# Mutating a nanobody against a phage transcriptional protein

Our target was a phage transcriptional protein from Gammaproteobacteria.

Target sequence: MTAQPTQINLLNHHAAKRLRQLREQMALSRPKFADLLGIPPTTIKNYELGYREIGGGLFLLIANHPDLKQHIDWLLTGQAPSQIAEA

Starting nanobody, numbered sequentially rather than by an antibody scheme: QVQLVESGGALVQPGGSLRLSCAASGFTSTDYVMRWYRQAPGKEREWVAGINTRLGTESYEDSVEGRFTISRDDARNTVYLQMNSLKPEDTAVYYCTKRPPRPPPGSGLEYWGQGTQVTVSS

Modelled complex:
Amino acid sequence: MTAQPTQINLLNHHAAKRLRQLREQMALSRPKFADLLGIPPTTIKNYELGYREIGGGLFLLIANHPDLKQHIDWLLTGQAPSQIAEA
Amino acid sequence: QVQLVESGGALVQPGGSLRLSCAASGFTSTDYVMRWYRQAPGKEREWVAGINTRLGTESYEDSVEGRFTISRDDARNTVYLQMNSLKPEDTAVYYCTKRPPRPPPGSGLEYWGQGTQVTVSS
């Protein structure tokens, strides 16, 4: 079993990459992103690097943040919206 | 049609300073994300600094924090990168990018310039 990732491990790997992409495309350092979400920067680091599975609390925080909630579906699934988000 | 033009790259001695400019045309929104990236030969492109106007933030990678300062002049539609205390490790082609803040990563709405060469050498 250690030779093959589970489906959850694979989904988390891709979500961790998308989490980093989101943060960087918003031009935010990990401390600034963490401050925006009200969590420790080390938590962001651990999620992005795959040291820990992304906790459901992070997704809840993003889904309920006025500047981030438009990204929750993409973060969870990798599917981008077909339209440009409201400016 | 959006165009970004970087300028200000030069050859400079270690410890010196440079100011890079990224002038944009055709991008009319006052809400944007603009980022500076750099790429040294044989290395991956790395993020350096950025402005997120919707969030009111300026952010820096650890290796340049305290030495580089990003700023904006909206009347000229230009973003600047002031680079102080330059080191040979800062040698790279510097690129600017600009995008609207809301579309997700990978949406194809990020615009790139051609790059400007910074060389730090004695």

Every structure and every effect on binding described here came from computation, and none was measured.

## 1. Thr57Asn and Arg102His

The first variant combined Thr57Asn in the binder's CDR2 with Arg102His in CDR3, and its predicted affinity for the target decreased. Thr57 had rested against the target's Leu28, which asparagine only grazed, perhaps because an amide suits leucine less well than threonine's methyl group does. Arg102 had lain against target Ala85, whereas histidine just brushed Gln70 and His71. Either mutation could have been responsible, and the starting sequence remained our working design.

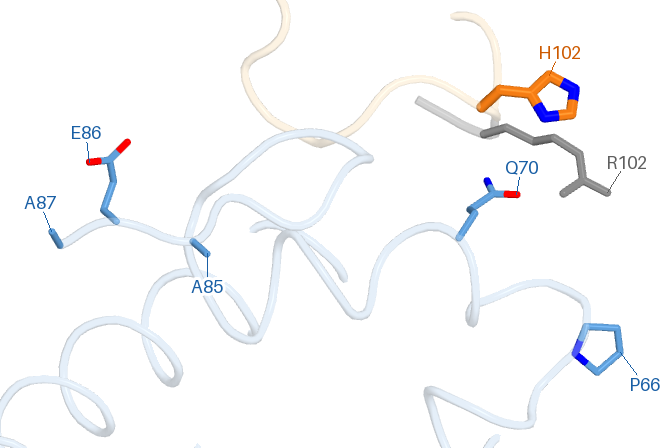
Arg102His, with the old side chain in gray, the new one in orange, and target residues including Gln70 and Ala85 in blue. Dashes in these pictures mark polar contacts in a single prediction; the text counts only contacts that most of the models share.

## 2. Pro104Leu and Leu109Asp

With Pro104Leu and Leu109Asp, both in CDR3, modelled affinity stayed about level with the working design. Pro104 had touched the target's Trp74, Ala80 and Pro81, and leucine kept only Pro81. Position 109 had no lasting contact in either form. Elsewhere, binder Arg35 lost its hydrogen bond to the backbone of target Glu24. The contacts did not explain why these losses cost so little. Neither mutation was kept.

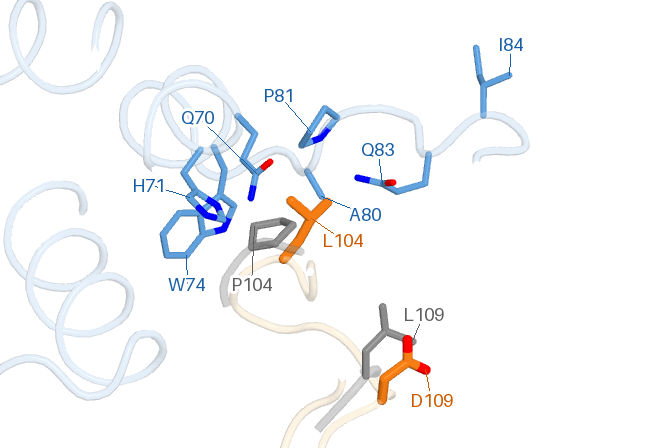
Pro104Leu and Leu109Asp, with target residues including Trp74, Ala80 and Pro81.

## 3. Val33Leu and Asn52Phe

Against the target, the form carrying Val33Leu in CDR1 and Asn52Phe in CDR2 was predicted to perform far worse than the working design. Val33 had sat against target Met26 and Ala27, while Asn52 hydrogen-bonded to the Met26 backbone. The variant could not be placed reliably, so we had no new contacts to inspect. Both replacements were larger, and phenylalanine could not supply that hydrogen bond, making crowding or lost bonding plausible causes. Both were dropped.

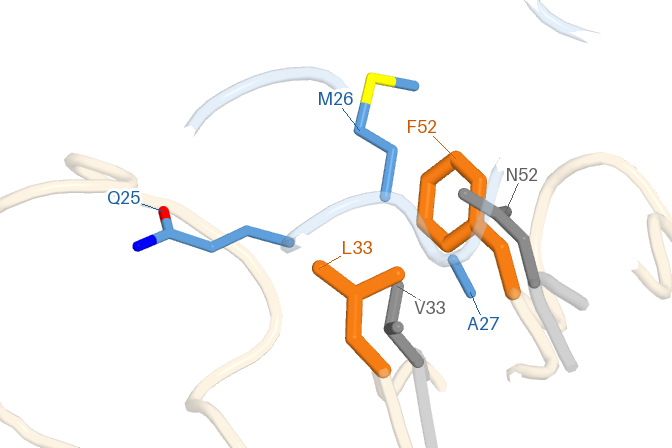
Val33Leu and Asn52Phe beside the target's Gln25, Met26 and Ala27.

## 4. Arg35Leu

Arg35Leu in the binder's CDR1 was expected to raise affinity for the target. Arginine had hydrogen-bonded to the backbone of target Glu24 and lain along Glu24, Gln25 and Ala27. Leucine gave up the bond but stayed against Gln25 and Ala27. Why might that trade pay? A compact, nonpolar side chain could presumably cover this patch without the cost of partly burying a charge. Leu35 entered the working design.

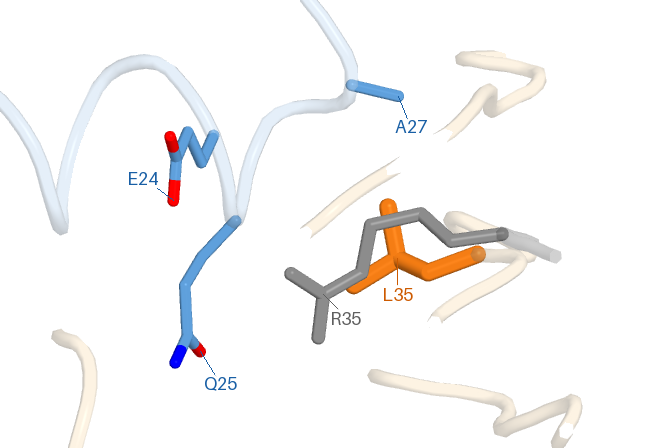
Arg35Leu with the target's Glu24, Gln25 and Ala27.

## 5. Pro105Val and Glu110Asp

For predicted binding, the CDR3 pair Pro105Val and Glu110Asp was inconsequential. In the working design, Pro105 leaned on target Trp74, and valine reached Leu22 and His71 as well. Neither acid at position 110 engaged the target consistently. Broader contact thus brought no evident gain in this pairing, and the working design stayed as it was.

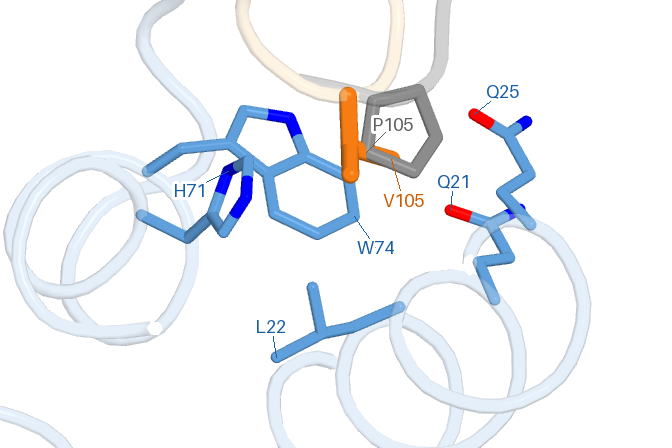
Pro105Val among target residues including Leu22, His71 and Trp74.

## 6. Ser59Thr

The Ser59Thr variant's computed affinity decreased sharply. Ser59, in CDR2, had hydrogen-bonded to the backbone of target Ala27 and Ser29 while nestling against Leu28 and Ser29. With threonine, no trustworthy binding arrangement emerged. Notice that the hydroxyl was still available and only a methyl group had been added, which suggested very little spare room against this target loop. Serine stayed.

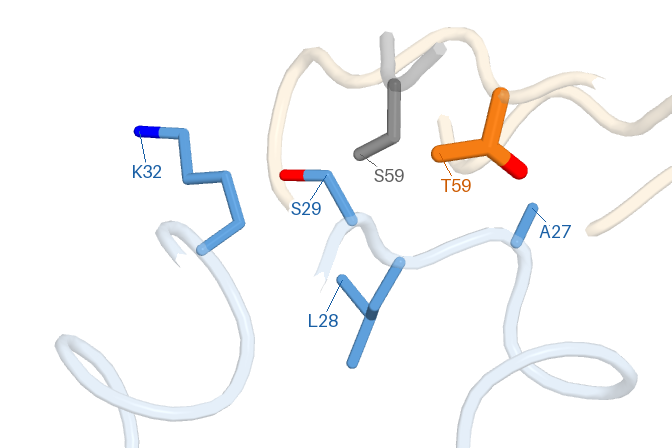
Ser59Thr with the target's Ala27, Leu28, Ser29 and Lys32.

## 7. Asn52Met and Arg54Tyr

With Asn52Met and Arg54Tyr in CDR2, predicted affinity sank below that of the working design. Methionine lay against target Met26 but lacked asparagine's hydrogen bond to its backbone. Arg54 had formed a salt bridge with target Asp67, whereas the uncharged tyrosine merely skimmed Met26 and Asp67. Binder Leu55 also came away from target Leu28 and Leu36, although Pro105 gained contact with Leu22. The lost polar interactions offered a reasonable explanation, without singling out either mutation. Neither was retained.

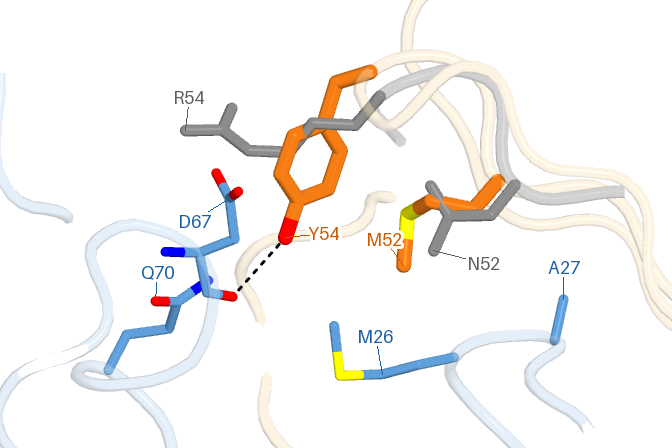
Asn52Met and Arg54Tyr, with target residues including Met26 and Asp67.

## 8. Arg99Tyr

Against the target, the Arg99Tyr form performed on a par with the working design in the predictions. This CDR3 arginine had rested on target Gln25, and tyrosine instead hydrogen-bonded to that residue's backbone. Both long side chains with polar ends apparently served about equally well, and we continued with Arg99.

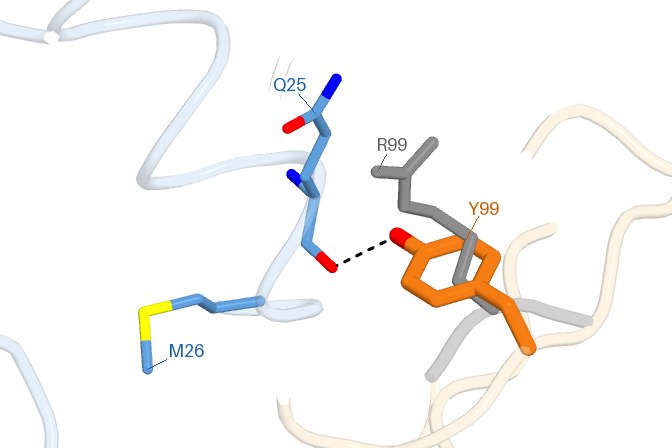
Arg99Tyr beside the target's Gln25 and Met26.

## 9. Arg102Ser

Arg102Ser in the binder's CDR3 was expected to leave affinity intact. Arginine had only brushed target Gln70, so a short serine with no persistent contact seemed to give up little. The salt bridge from binder Arg54 to target Asp67 also disappeared, suggesting that it was not essential. The mutation was not carried forward.

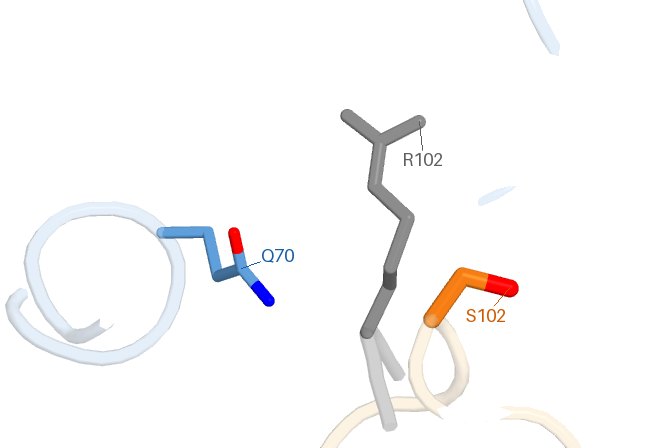
Arg102Ser with the target's Gln70.

## 10. Ser59Arg and Pro101Asn

For modelled binding, Ser59Arg in CDR2 together with Pro101Asn in CDR3 was very harmful. Pro101 had made no stable contact, whereas Ser59 had held the target backbone at Ala27 and Ser29. The variant yielded no dependable complex. Given the threonine result, a bulky arginine at 59 was the likelier culprit, though this pair could not prove it. Both mutations were discarded.

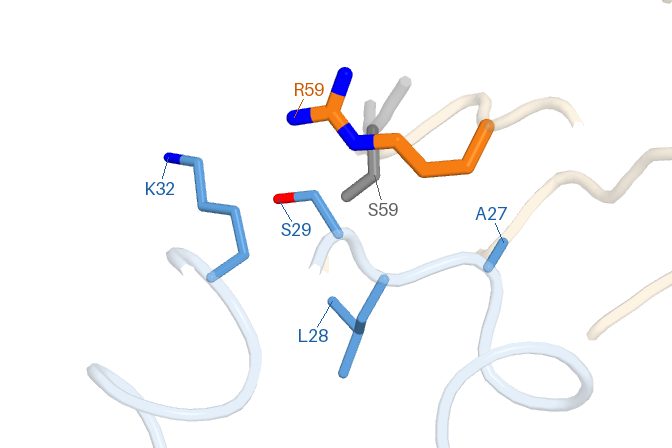
Ser59Arg alongside the target's Ala27, Leu28, Ser29 and Lys32.

## 11. Ser59Met and Ser107Phe

When Ser59Met was paired with Ser107Phe in CDR3, the variant's predicted affinity fell steeply. Ser107 had no regular partner on the target, and again the mutated binder's position was too uncertain to read. Methionine added bulk and removed the hydroxyl at 59, fitting the idea of a tight, polar site, although Phe107 might have contributed. The working design was unchanged.

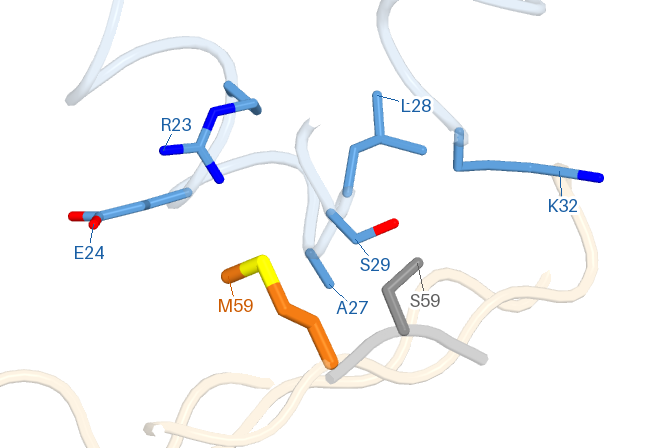
Ser59Met with target residues including Ala27, Leu28 and Ser29.

## 12. Thr57Val and Pro105Val

With Thr57Val in CDR2 and Pro105Val in CDR3, computed affinity rose above that of the working design. Thr57 had pressed against target Leu28 and Lys32, while valine touched those and Ala27 only lightly. At 105, contact spread from target Trp74 to include Leu22, Gln25 and His71, and the binder's backbone hydrogen-bonded to His71. Replacing proline freed a backbone NH, which may have allowed that bond.

Recall, though, that Pro105Val had made no difference alongside Glu110Asp, so its companion seemed to matter, and we could not yet apportion the credit. Both valines joined the working design.

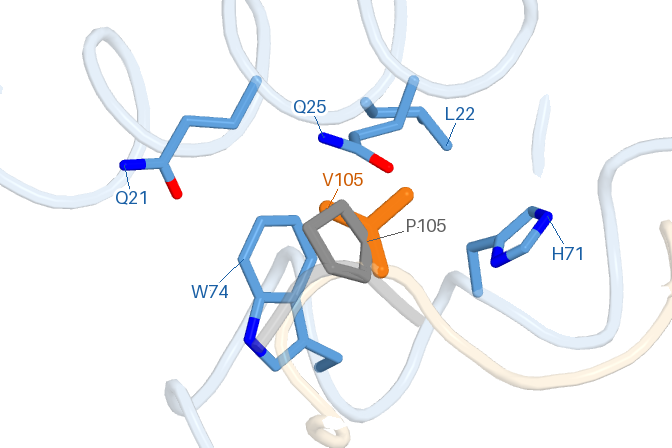
Pro105Val with target residues including Leu22, Gln25, His71 and Trp74.

## 13. Pro103Ala

The Pro103Ala form was predicted to perform much like the working design. Proline and alanine both just grazed target His71, so this CDR3 position appeared not to need the rigid ring. Pro103 was left in place.

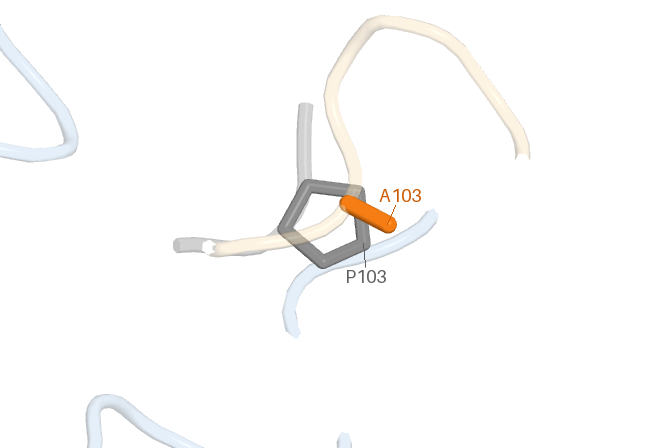
Pro103Ala, with no target residue near enough to be drawn.

## 14. Thr30Val and Pro101Ala

Thr30Val in CDR1 and Pro101Ala in CDR3 were together expected to raise affinity. Position 30 had no sustained contact before or after. Pro101 had by now made glancing contact with target Gln70 and His71, and alanine skimmed only Gln70. These contacts did not explain the gain, and a change in loop shape or flexibility was only a guess. Both mutations were adopted.

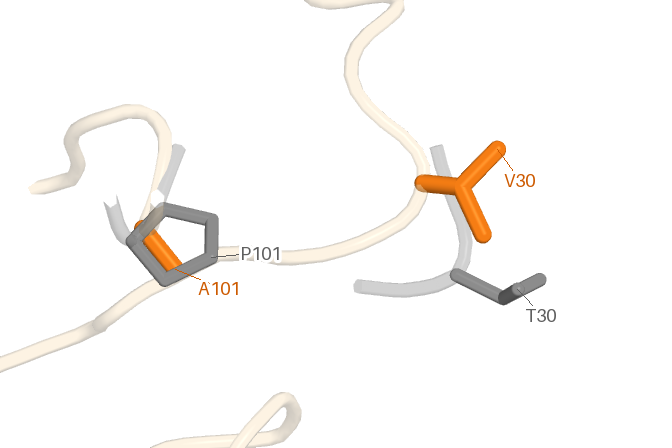
Pro101Ala and Thr30Val, with no target residue close enough to appear.

## 15. Val105Pro

For predicted binding, the reversal Val105Pro was harmful. Valine had sat against target Gln25, His71 and Trp74, with its backbone bonded to His71, whereas proline scarcely reached Pro81. The effects spread along CDR3: Arg99 lost its hydrogen bond to the target's Gln25 backbone, and target Gln70 lost both its bond to the Arg102 backbone and its contact with Pro104. Binder Arg102 gained a salt bridge to Asp67, and Val57 settled against target Lys32, but these evidently did not compensate.

Here position 105 was isolated, and valine mattered in this background, perhaps by seating the whole loop. It stayed.

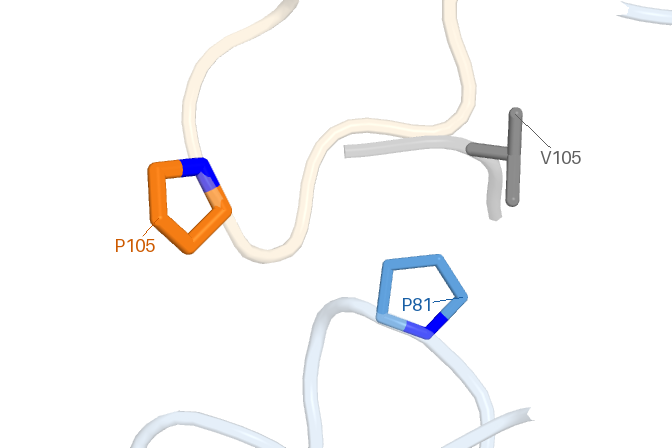
Val105Pro with the target's Pro81, the old binder laid onto the new pose.

## 16. Val30Arg and Leu35Arg

With Val30Arg and Leu35Arg in CDR1, the variant's modelled affinity decreased. Position 30 still had no steady partner. Leu35 had covered target Glu24, Gln25 and Ala27, and arginine kept only Gln25 and Ala27. Binder Arg99 lost its bond to the Gln25 backbone, although Val33 gained contact with target Met26 and Ala27, and Trp47 with Ser29. This agreed with the earlier preference for leucine at 35, without ruling out a cost from Arg30. Neither mutation was kept.

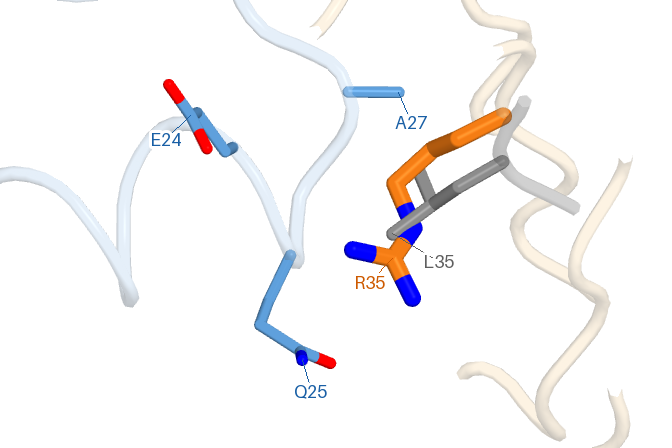
Leu35Arg beside the target's Glu24, Gln25 and Ala27.

## What this target wanted from a binder

The best design was variant 14, carrying Thr30Val, Arg35Leu, Thr57Val, Pro101Ala and Pro105Val. It was predicted to bind far better than the starting nanobody, with a confidently modelled interface.

Final sequence: QVQLVESGGALVQPGGSLRLSCAASGFTSVDYVMLWYRQAPGKEREWVAGINTRLGVESYEDSVEGRFTISRDDARNTVYLQMNSLKPEDTAVYYCTKRPARPPVGSGLEYWGQGTQVTVSS

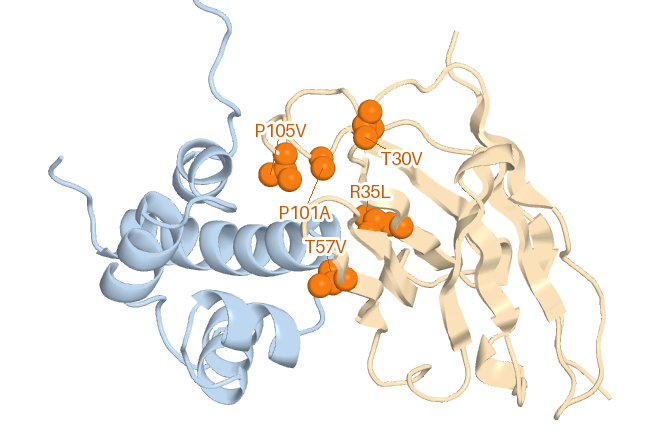
The whole final complex, with the target in pale blue, the binder in pale orange, and side chains that differ from the start as orange spheres.

So what should we take away? The predictions favored a close fit along the target from Glu24 to Ser29. Small, polar Ser59 and Asn52 hydrogen-bonded to that backbone, with hydrophobic Leu35, Leu55 and framework Trp47 around them, though the last two were never varied. Leucine was preferred to arginine at 35, while either arginine or tyrosine served at 99. Nearby, the binder's Glu58 backbone bonded to target Lys32, and Arg54 made an apparently dispensable salt bridge to Asp67.

Against the target's Gln70, His71 and Trp74, the predictions favored a CDR3 with valine at 105, offering a compact, nonpolar side chain and a backbone free to hydrogen-bond, supported by Pro104 and the backbone of Arg102. Val30 and Ala101 helped as a pair, for reasons that remained unclear.

Above all, the predictions argued against enlarging Ser59, since every variant that did so fared far worse. They also disfavored restoring proline at 105 and, less certainly because those mutations came in pairs, putting a large hydrophobic residue in place of Asn52.